Designing a nanobody against a DUF6299 domain-containing protein

Our target is a DUF6299 domain-containing protein, with this sequence: MSSRPALATAAGATLLLLAAGPAAPAEPYETVSVDPTGRVAADGAVTLSGTYRCTGGTGPVFVSSSVGQGSPTVKHGIGGTRAVCDGMDHRWENTGKPTPGHLKPGAARGEATLMELRPEGGLPLPRFHAAQQQDITLTEG

Here is the starting nanobody, numbered straight along its chain rather than by an antibody scheme: QVQLVESGGALVQPGGSLRLSCAASGFSIWNAAVRWYRQAPGKEREWVAGMIPSLSLISYEDSVKGRFTISRDDARNTVYLQMNSLKPEDTAVYYCNVYGYGEYWGQGTQVTVSS

Folding the sequences together gives this model.
């Protein structure tokens, strides 16, 4: 899924430029990427990383990530990290141990999403701001 | 076609245990909210437990904390609800719900806790 423009309306908020202080970027598109290389440690821990940019929402936003090898329908969650949604580029890094741990060095398919958790009774509800799937290589380390 | 199939509901004595399963097909559960609800006779449907697998986020309704455990099997695209120390007030039809790229419900599985 390609990134979406998120702030055309905010860029149209000419008042921000008149209110003083640095304005948000003129075209603050929300994006997330997965680096082409990830790591799998001897103990089975997998680390994925990449970049992101977001402008926020009504709840906290996370960079969620997953990785799979072999079957296209099997994906292993690698965790989630709270995002800083200030319209600027940031890096993310998630480490997790898939269960069961069968990931090995070699070709893999990584995915990252910017997921907002909106307040609801019980479990917060996800809203997706951006996503990227990427062919990656898992290396020993 | 997206389908959710619950299983594992049964009649059990107070203090007993059951494990419910929610097997999903037609999509991956990894980046969705997978939730268990229940509805007792004459009552409104209420949320019980849920998870977002990709974030390892798990949450429980207060009355089941410490007794129920939600878990997943990525290879089977299945979420489980382990129910221990069951009480008569846990009697209900239990429903699996998935929210993310759409909202889907299973047909429900009956759990009855009775002497």
């Amino acid at each position: 899924m390609s990134s979406r423009p998120a702030l055309a309306t905010a860029a149209g908020a000419t008042l921000l430029l008149l209110a003083a202080g640095p304005a948000a970027p003129a075209e603050p598109y929300e994006t997330v990427s997965v680096d082409p290389t990830g790591r799998v440690a001897a103990d089975g821990a997998v680390t994925l990383s990449g970049t992101y940019r977001c402008t926020g929402g009504t709840g906290p936003v996370f960079v969620s990530s997953s990785v799979g090898q072999g079957s296209p329908t099997v994906k292993h969650g690698i965790g989630g990290t709270r995002a800083v949604c200030d319209g600027m580029d940031h890096r993310w890094e998630n480490t997790g141990k898939p269960t069961p741990g069968h990931l090995k060095p070699g070709a893999a398919r990584g995915e990252a999403t910017l997921m907002e958790l909106r307040p609801e009774g019980g479990l917060p509800l996800p809203r997706f701001h951006a996503a990227q799937q990427q062919d990656i290589t898992l290396t020993e380390g | 076609q997206v389908q959710l199939v619950e299983s594992g509901g049964a009649l059990v004595q107070p203090g007993g245990s059951l494990r419910l399963s929610c097997a999903a097909s037609g999509f991956s559960i990894w980046n969705a909210a997978v939730r268990w609800y229940r509805q007792a006779p004459g009552k409104e449907r209420e949320w019980v437990a849920g998870m977002i697998p990709s974030l390892s986020l798990i949450s429980y309704e207060d009355s089941v904390k410490g007794r129920f455990t939600i878990s997943r099997d990525d290879a089977r695209n299945t979420v489980y609800l382990q129910m221990n120390s069951l009480k008569p007030e846990d009697t209900a039809v239990y429903y699996c719900n998935v929210y993310g790229y759409g909202e889907y419900w299973g047909q429900g599985t009956q759990v009855t806790v009775s002497s």

Every structure here is computed, and so is every verdict on whether an edit strengthens, weakens or preserves binding; nothing is measured.

We begin in the nanobody's CDR1 with Ser28Lys. The binder bearing this edit is predicted to engage the target far less tightly than the starting design, which remains our baseline. Ser28 has no steady contact to lose, and the lysine variant cannot be placed reliably on the target, so the contacts leave this result unexplained.

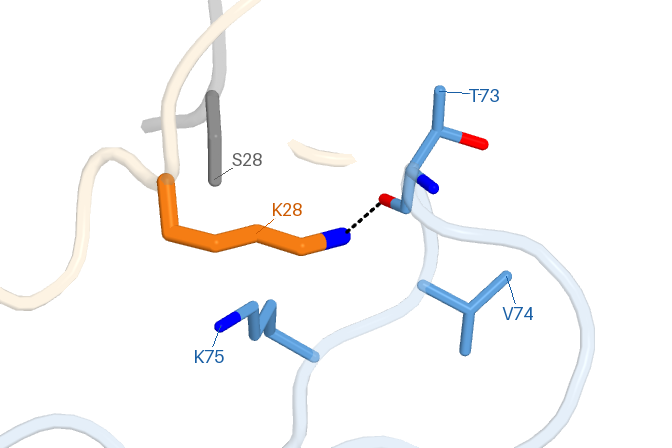
Ser28Lys beside target Thr73, Val74 and Lys75, with the old side chain gray, the new one orange and target residues blue. These views use one predicted model apiece and draw its polar contacts as dashes; only those that persist from model to model count as bonds in the text.

Next come Pro53Ile in CDR2 and Tyr99His in CDR3. The modelled interaction gains a great deal of strength, and this pair gives us a new baseline. Position 53 makes no lasting contact either way. The smaller histidine keeps the tyrosine's packing against target Leu125, but gives up target Pro126 and a hydrogen bond to target Arg118. Meanwhile, the binder's framework Asp74 picks up target His76 and a hydrogen bond to the backbone of target Gly77. Perhaps the nanobody seats itself differently, but we cannot credit either edit alone.

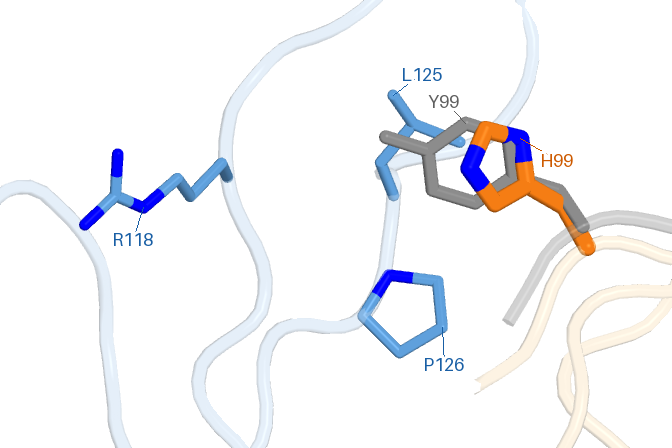
Tyr99His with target Arg118, Leu125 and Pro126.

Now take Ile52Val and Ser54Gln, both in CDR2. The predicted change in binding is a large decrease, so we keep the baseline. Valine preserves the isoleucine's contacts with target Met115, Leu117 and Leu123. Glutamine, where serine only grazed the surface, hydrogen-bonds to target Ser64 and Thr113. But the binder's Trp30 loses target Glu111 and Thr113, and its Asn31 loses a bond to target Ser64. The longer side chain may be displacing its neighbors.

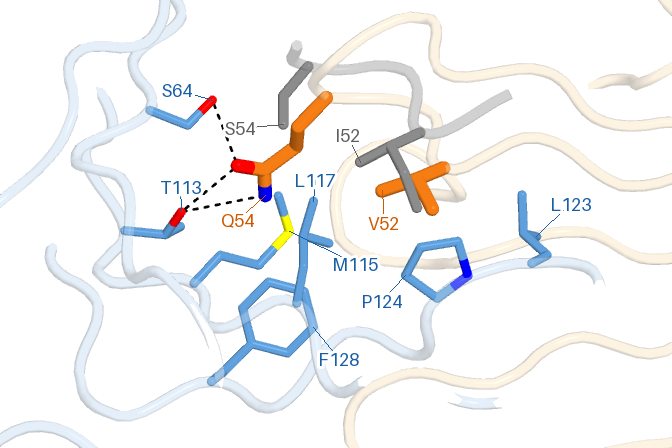
Ile52Val and Ser54Gln among target Ser64, Thr113, Met115, Leu117 and Leu123.

Our next step combines Ala33Gly and Arg35Met in CDR1 with Gly50Thr in CDR2. Predicted affinity is sharply reduced, and we set all three aside. In the baseline, Ala33 rests on target Pro126, Gly50 brushes target Leu123, and Arg35 hydrogen-bonds to the backbone of target Leu123 and Pro124. The variant has no dependable pose. Methionine cannot donate those bonds, which is one plausible cause among several.

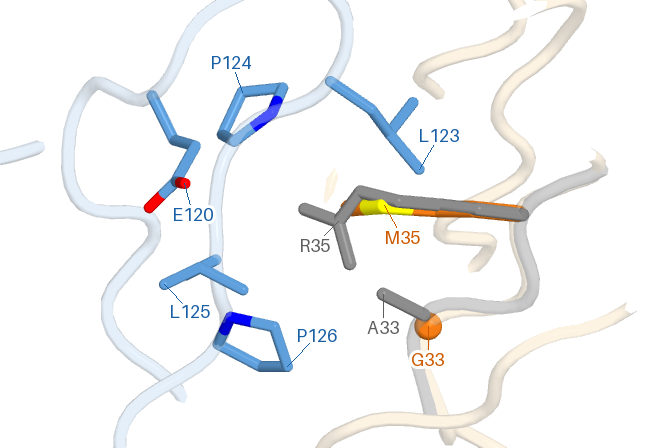
Arg35Met and Ala33Gly, laid onto the earlier design's pose, beside target Glu120 and Leu123 through Pro126.

We turn to Asn31Asp in CDR1 and Leu55Asn in CDR2. Engineered into the baseline, they are expected to loosen binding greatly, and neither is kept. Asn31 hydrogen-bonds to target Ser64 and Thr113 and touches Phe128, while Leu55 lies on target Phe62, Gly80, Met115 and Leu117. The variant's placement is uncertain, but a polar amide seems a poor match for that greasy patch, and aspartate cannot donate hydrogen bonds as asparagine does.

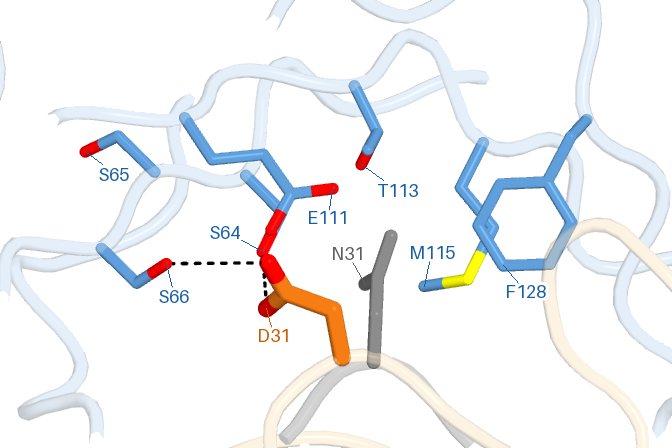
Asn31Asp near target Ser64, Thr113 and Phe128.

Then we try Ser54Ala by itself. This binder is predicted to engage the target more tightly, and it becomes the baseline. Like serine, alanine only skims target Ser64, Gly79, Gly80 and Met115, and the binder's Asn31 actually loses its bonds to target Ser64 and Thr113. The contacts do not account for the gain, though removing a hydroxyl with no good partner could make this spot cheaper to bury.

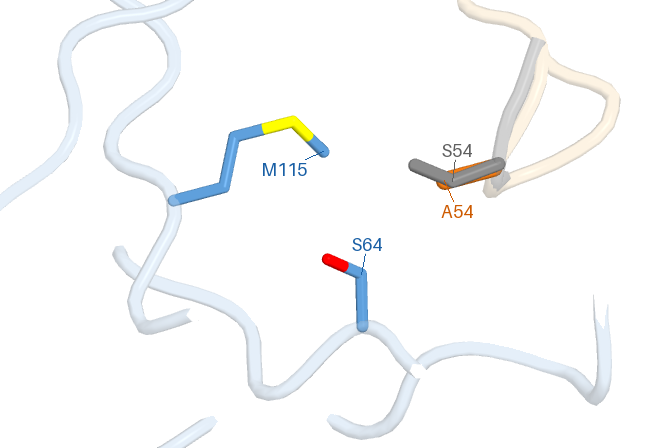
Ser54Ala beside target Ser64 and Met115.

Back in CDR1, we try Ser28Asp. The computed interaction loses much of its strength, so serine stays. In this baseline Ser28 touches target Lys75. Aspartate adds a salt bridge to that lysine, but also brings its negative charge near target Glu111, and the binder's Trp30 loses target Ser64, Glu111 and Thr113. Since lysine also fared badly, I would infer that this spot, near target residues of both signs, prefers something small and neutral.

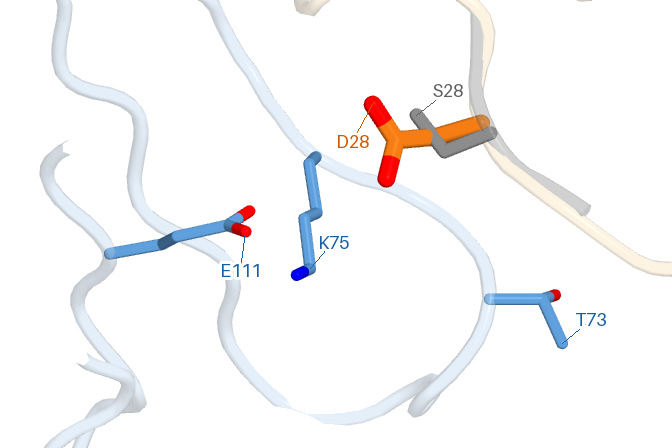
Ser28Asp with target Thr73, Lys75 and Glu111.

Now consider Ala54Arg with Leu55Ile. The predicted change in binding is a steep drop, and the baseline stands. No reliable complex emerges. Arginine may be too large for a place where alanine already grazes the target, and isoleucine, branched close to the backbone, may not reproduce leucine's fit against target Phe62, Met115 and Leu117. We cannot separate the two.

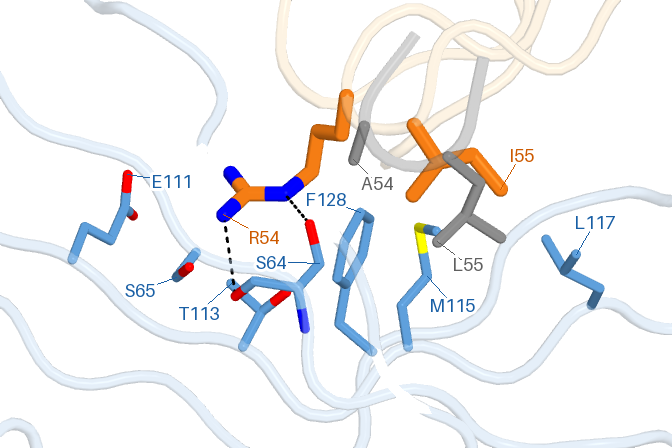
Ala54Arg and Leu55Ile near target Ser64, Thr113, Met115 and Leu117.

The following step pairs Trp30Tyr with Ala54Asn. Predicted affinity is reduced, and we keep neither edit. Trp30 spreads over target Ser64, Ser65, Ser66, Lys75, Glu111 and Thr113. The smaller tyrosine ring loses Ser64 and Thr113, though it hydrogen-bonds to Glu111. Asparagine bonds to target Ser64 and the backbone of Ser65 and Gly79. Notice that extra hydrogen bonds again bring no net gain, perhaps because they merely replace bonds to water.

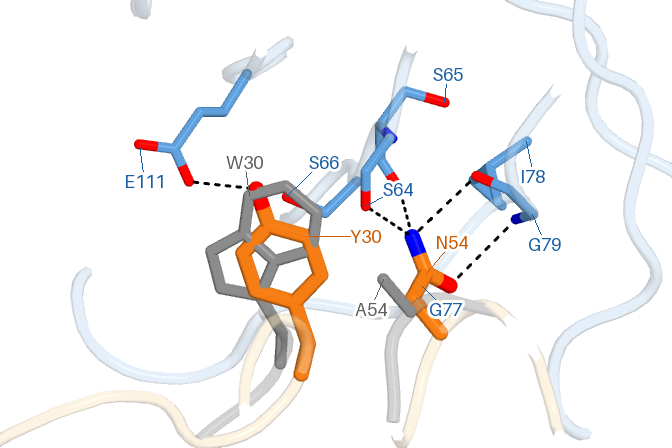
Trp30Tyr and Ala54Asn with target Ser64, Ser65, Ser66, Gly79 and Glu111.

Next we put Ala54Gly and Leu55Met into the baseline. They are predicted to loosen binding considerably, so both are dropped. Glycine no longer reaches target Ser64 or Met115. Methionine keeps target Phe62 and Met115 and adds Ser64, but misses Gly80 and Leu117. The binder's Arg35 and Ser59 also lose backbone bonds to target Leu123 and Gly122, respectively. Two more flexible residues may simply hold CDR2 less firmly.

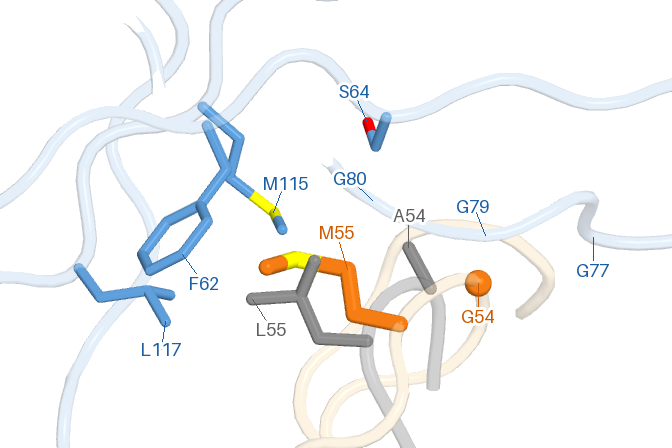
Leu55Met and Ala54Gly with target Phe62, Ser64, Gly80, Met115 and Leu117.

Further along CDR2, we try Ser59Arg. The binder bearing it is predicted to engage the target about as tightly as the baseline, which we retain. Serine's hydrogen bond to the backbone of target Gly122 gives way to arginine packing against target Leu123, and the binder's Asp73 and Asp74 pick up target Pro100 and Thr99. It looks like an even trade.

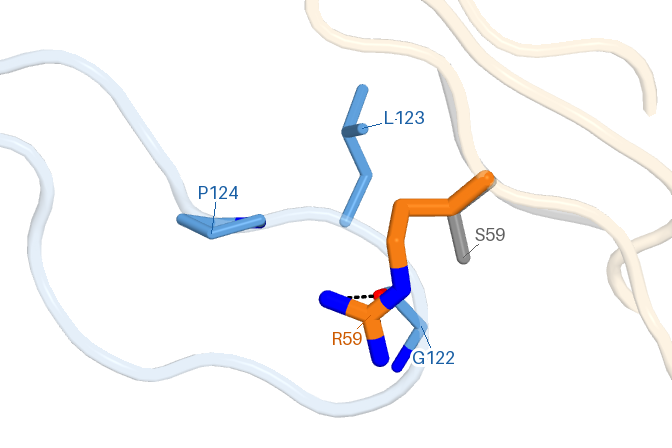
Ser59Arg beside target Gly122, Leu123 and Pro124.

Now we make Trp30Asn, Val34Ile and His99Arg together. The modelled interaction weakens greatly, and the baseline is unchanged. Val34 only grazes target Leu123 and His99 sits on target Leu125, whereas Trp30 covers a broad area that asparagine could hardly span. That makes Trp30Asn a natural suspect, but with three edits and no trustworthy pose, it remains a suspicion.

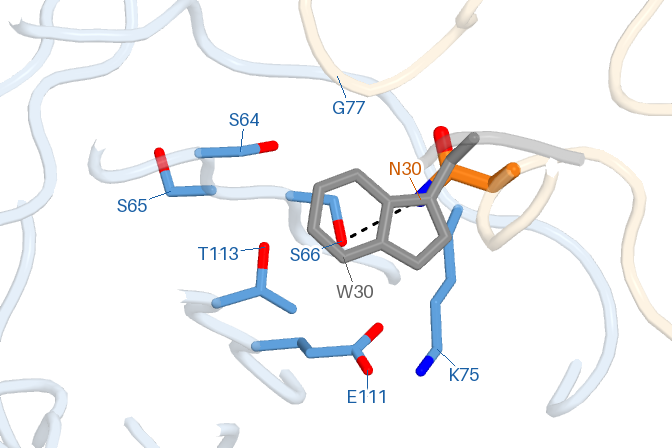
Trp30Asn near target Ser64, Ser65, Ser66, Lys75, Glu111 and Thr113.

Here is a single edit, Leu55Ala. The computed change in binding is a large decrease, so leucine stays. Alanine still touches target Phe62 but cannot reach Gly80, Met115 or Leu117, and the binder's Arg35, Ser59 and Asp74 each lose a contact. Because this edit stands alone, we have direct evidence that position 55 matters, probably because leucine fills that hydrophobic patch.

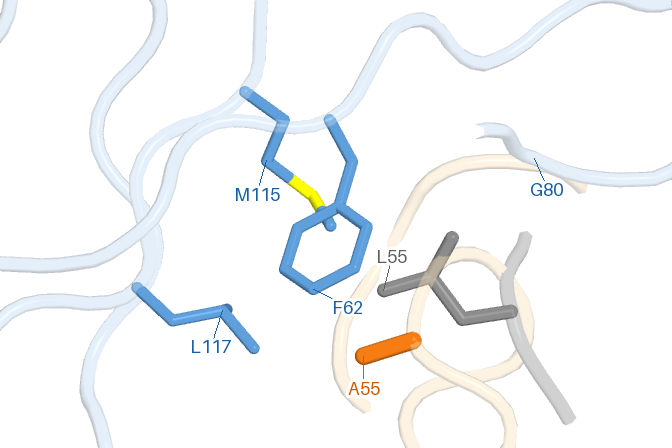
Leu55Ala with target Phe62, Gly80, Met115 and Leu117.

We move on to Leu55Arg, Ser59Phe and Tyr101Phe. Expected affinity is much reduced, and none is carried forward. The baseline uses these positions to cover the target's Phe62 patch, bond to its Gly122 backbone and rest on its Phe128, respectively. The variant finds no convincing pose. A charge on the hydrophobic patch could be enough to explain this, though the other edits may contribute.

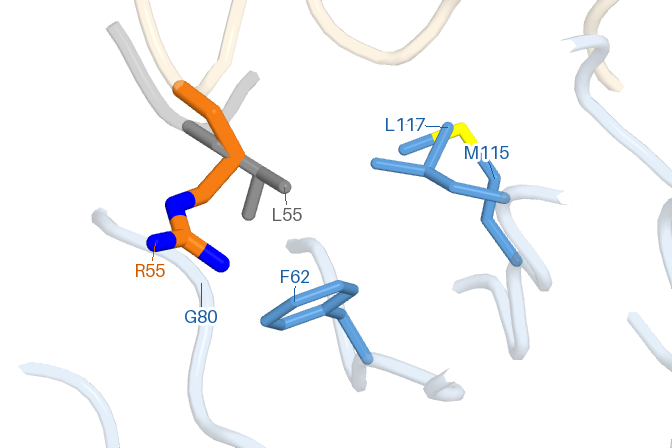
Leu55Arg near target Phe62, Gly80, Met115 and Leu117.

The next step brings Ala33Phe, Ile58Thr and Gly100Asn, one in each CDR. Engineered into the baseline, they are predicted to tighten binding, and we carry all three forward. Where alanine touched only target Pro126, phenylalanine also reaches Met115, Leu117, Pro124 and Leu125, a nonpolar surface well suited to an aromatic ring. Position 58 stays clear of the target, and Asn100 only brushes target Pro126 and Phe128. The binder's Arg35 gives up its bond to target Leu123. The ring is the likeliest source of the gain, although it is never tested alone.

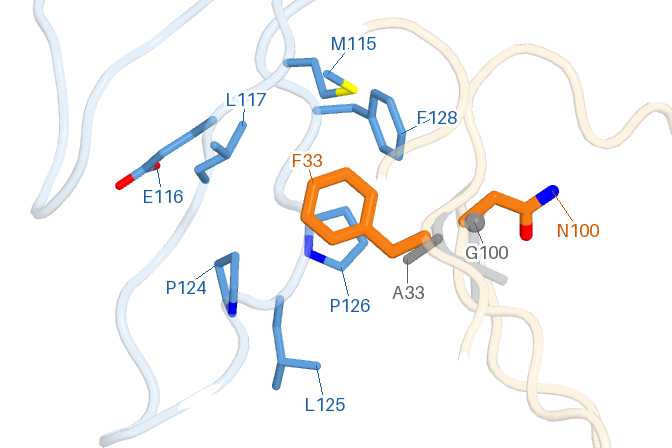
Ala33Phe and Gly100Asn with target Met115, Leu117, Pro124, Leu125, Pro126 and Phe128.

From there we try Phe33Thr, Leu55Phe and Ser59Glu. This binder is predicted to engage the target far less tightly, and the baseline holds. Threonine bonds to the backbone of target Pro124 and touches Leu123 and Leu125, but abandons Met115, Leu117 and Pro126. Phe55 keeps leucine's partners, and Glu59 meets target Leu123 where serine now has no steady contact. The binder's Arg35 and Asp74 lose their bonds to the target backbone. Lost hydrophobic cover at position 33 is a reasonable, if unproven, explanation.

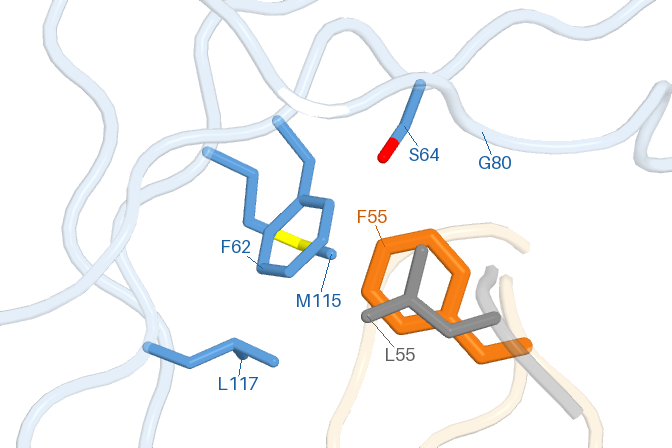
Leu55Phe with target Phe62, Ser64, Gly80, Met115 and Leu117.

We also try Asn31Trp, Arg35Lys and Ser59Glu. The predicted interaction loses a great deal of strength, so we discard them. In the baseline, Asn31 touches target Phe128, and Arg35 lies on target Leu123 while bonding to the Pro124 backbone. The variant cannot be positioned with confidence. Tryptophan may crowd the interface, or lysine may lack arginine's reach, but we cannot tell.

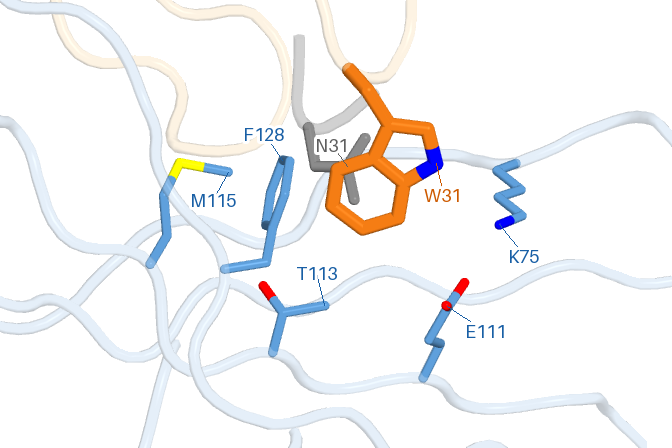
Asn31Trp near target Lys75, Glu111, Thr113, Met115 and Phe128.

The best design overall carries Ala33Phe, Pro53Ile, Ser54Ala, Ile58Thr, Tyr99His and Gly100Asn. It is predicted to bind far better than the start, with a confidently modelled interface, and this is its sequence: QVQLVESGGALVQPGGSLRLSCAASGFSIWNAFVRWYRQAPGKEREWVAGMIIALSLTSYEDSVKGRFTISRDDARNTVYLQMNSLKPEDTAVYYCNVHNYGEYWGQGTQVTVSS

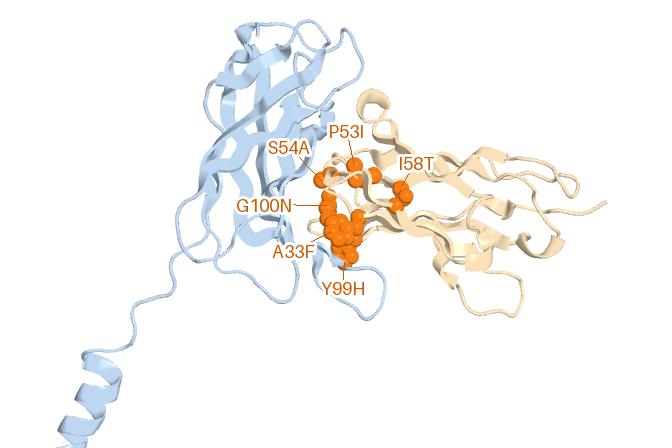
The whole final complex, with the target pale blue, the binder pale orange and the side chains that differ from the start as orange spheres.

So what does this target want? The predictions favor hydrophobic cover around its Met115 and Leu117, supplied by the binder's Leu55, which also reaches target Phe62, and Phe33, which extends to target Pro124 through Pro126, with Ile52 alongside. They favor the broad ring of Trp30 across target Ser64 through Ser66, Lys75, Glu111 and Thr113. Around these, the binder's Arg35 and Asp74 bond to the target backbone, Trp47 meets target Leu123, His99 meets target Leu125 and Pro126, and Asn31 and Tyr101 meet target Phe128.

The predictions also favor a small, nonpolar alanine at binder position 54 and a neutral serine at 28, while 59 tolerates arginine. They argue against either charge at 28 and against shrinking Leu55. Less certainly, since those edits come in groups, they discourage any other replacement tried at 55, larger polar residues at 54, and changes to Trp30 or Arg35. And they warn us against trading well-fitted packing for an extra hydrogen bond or salt bridge.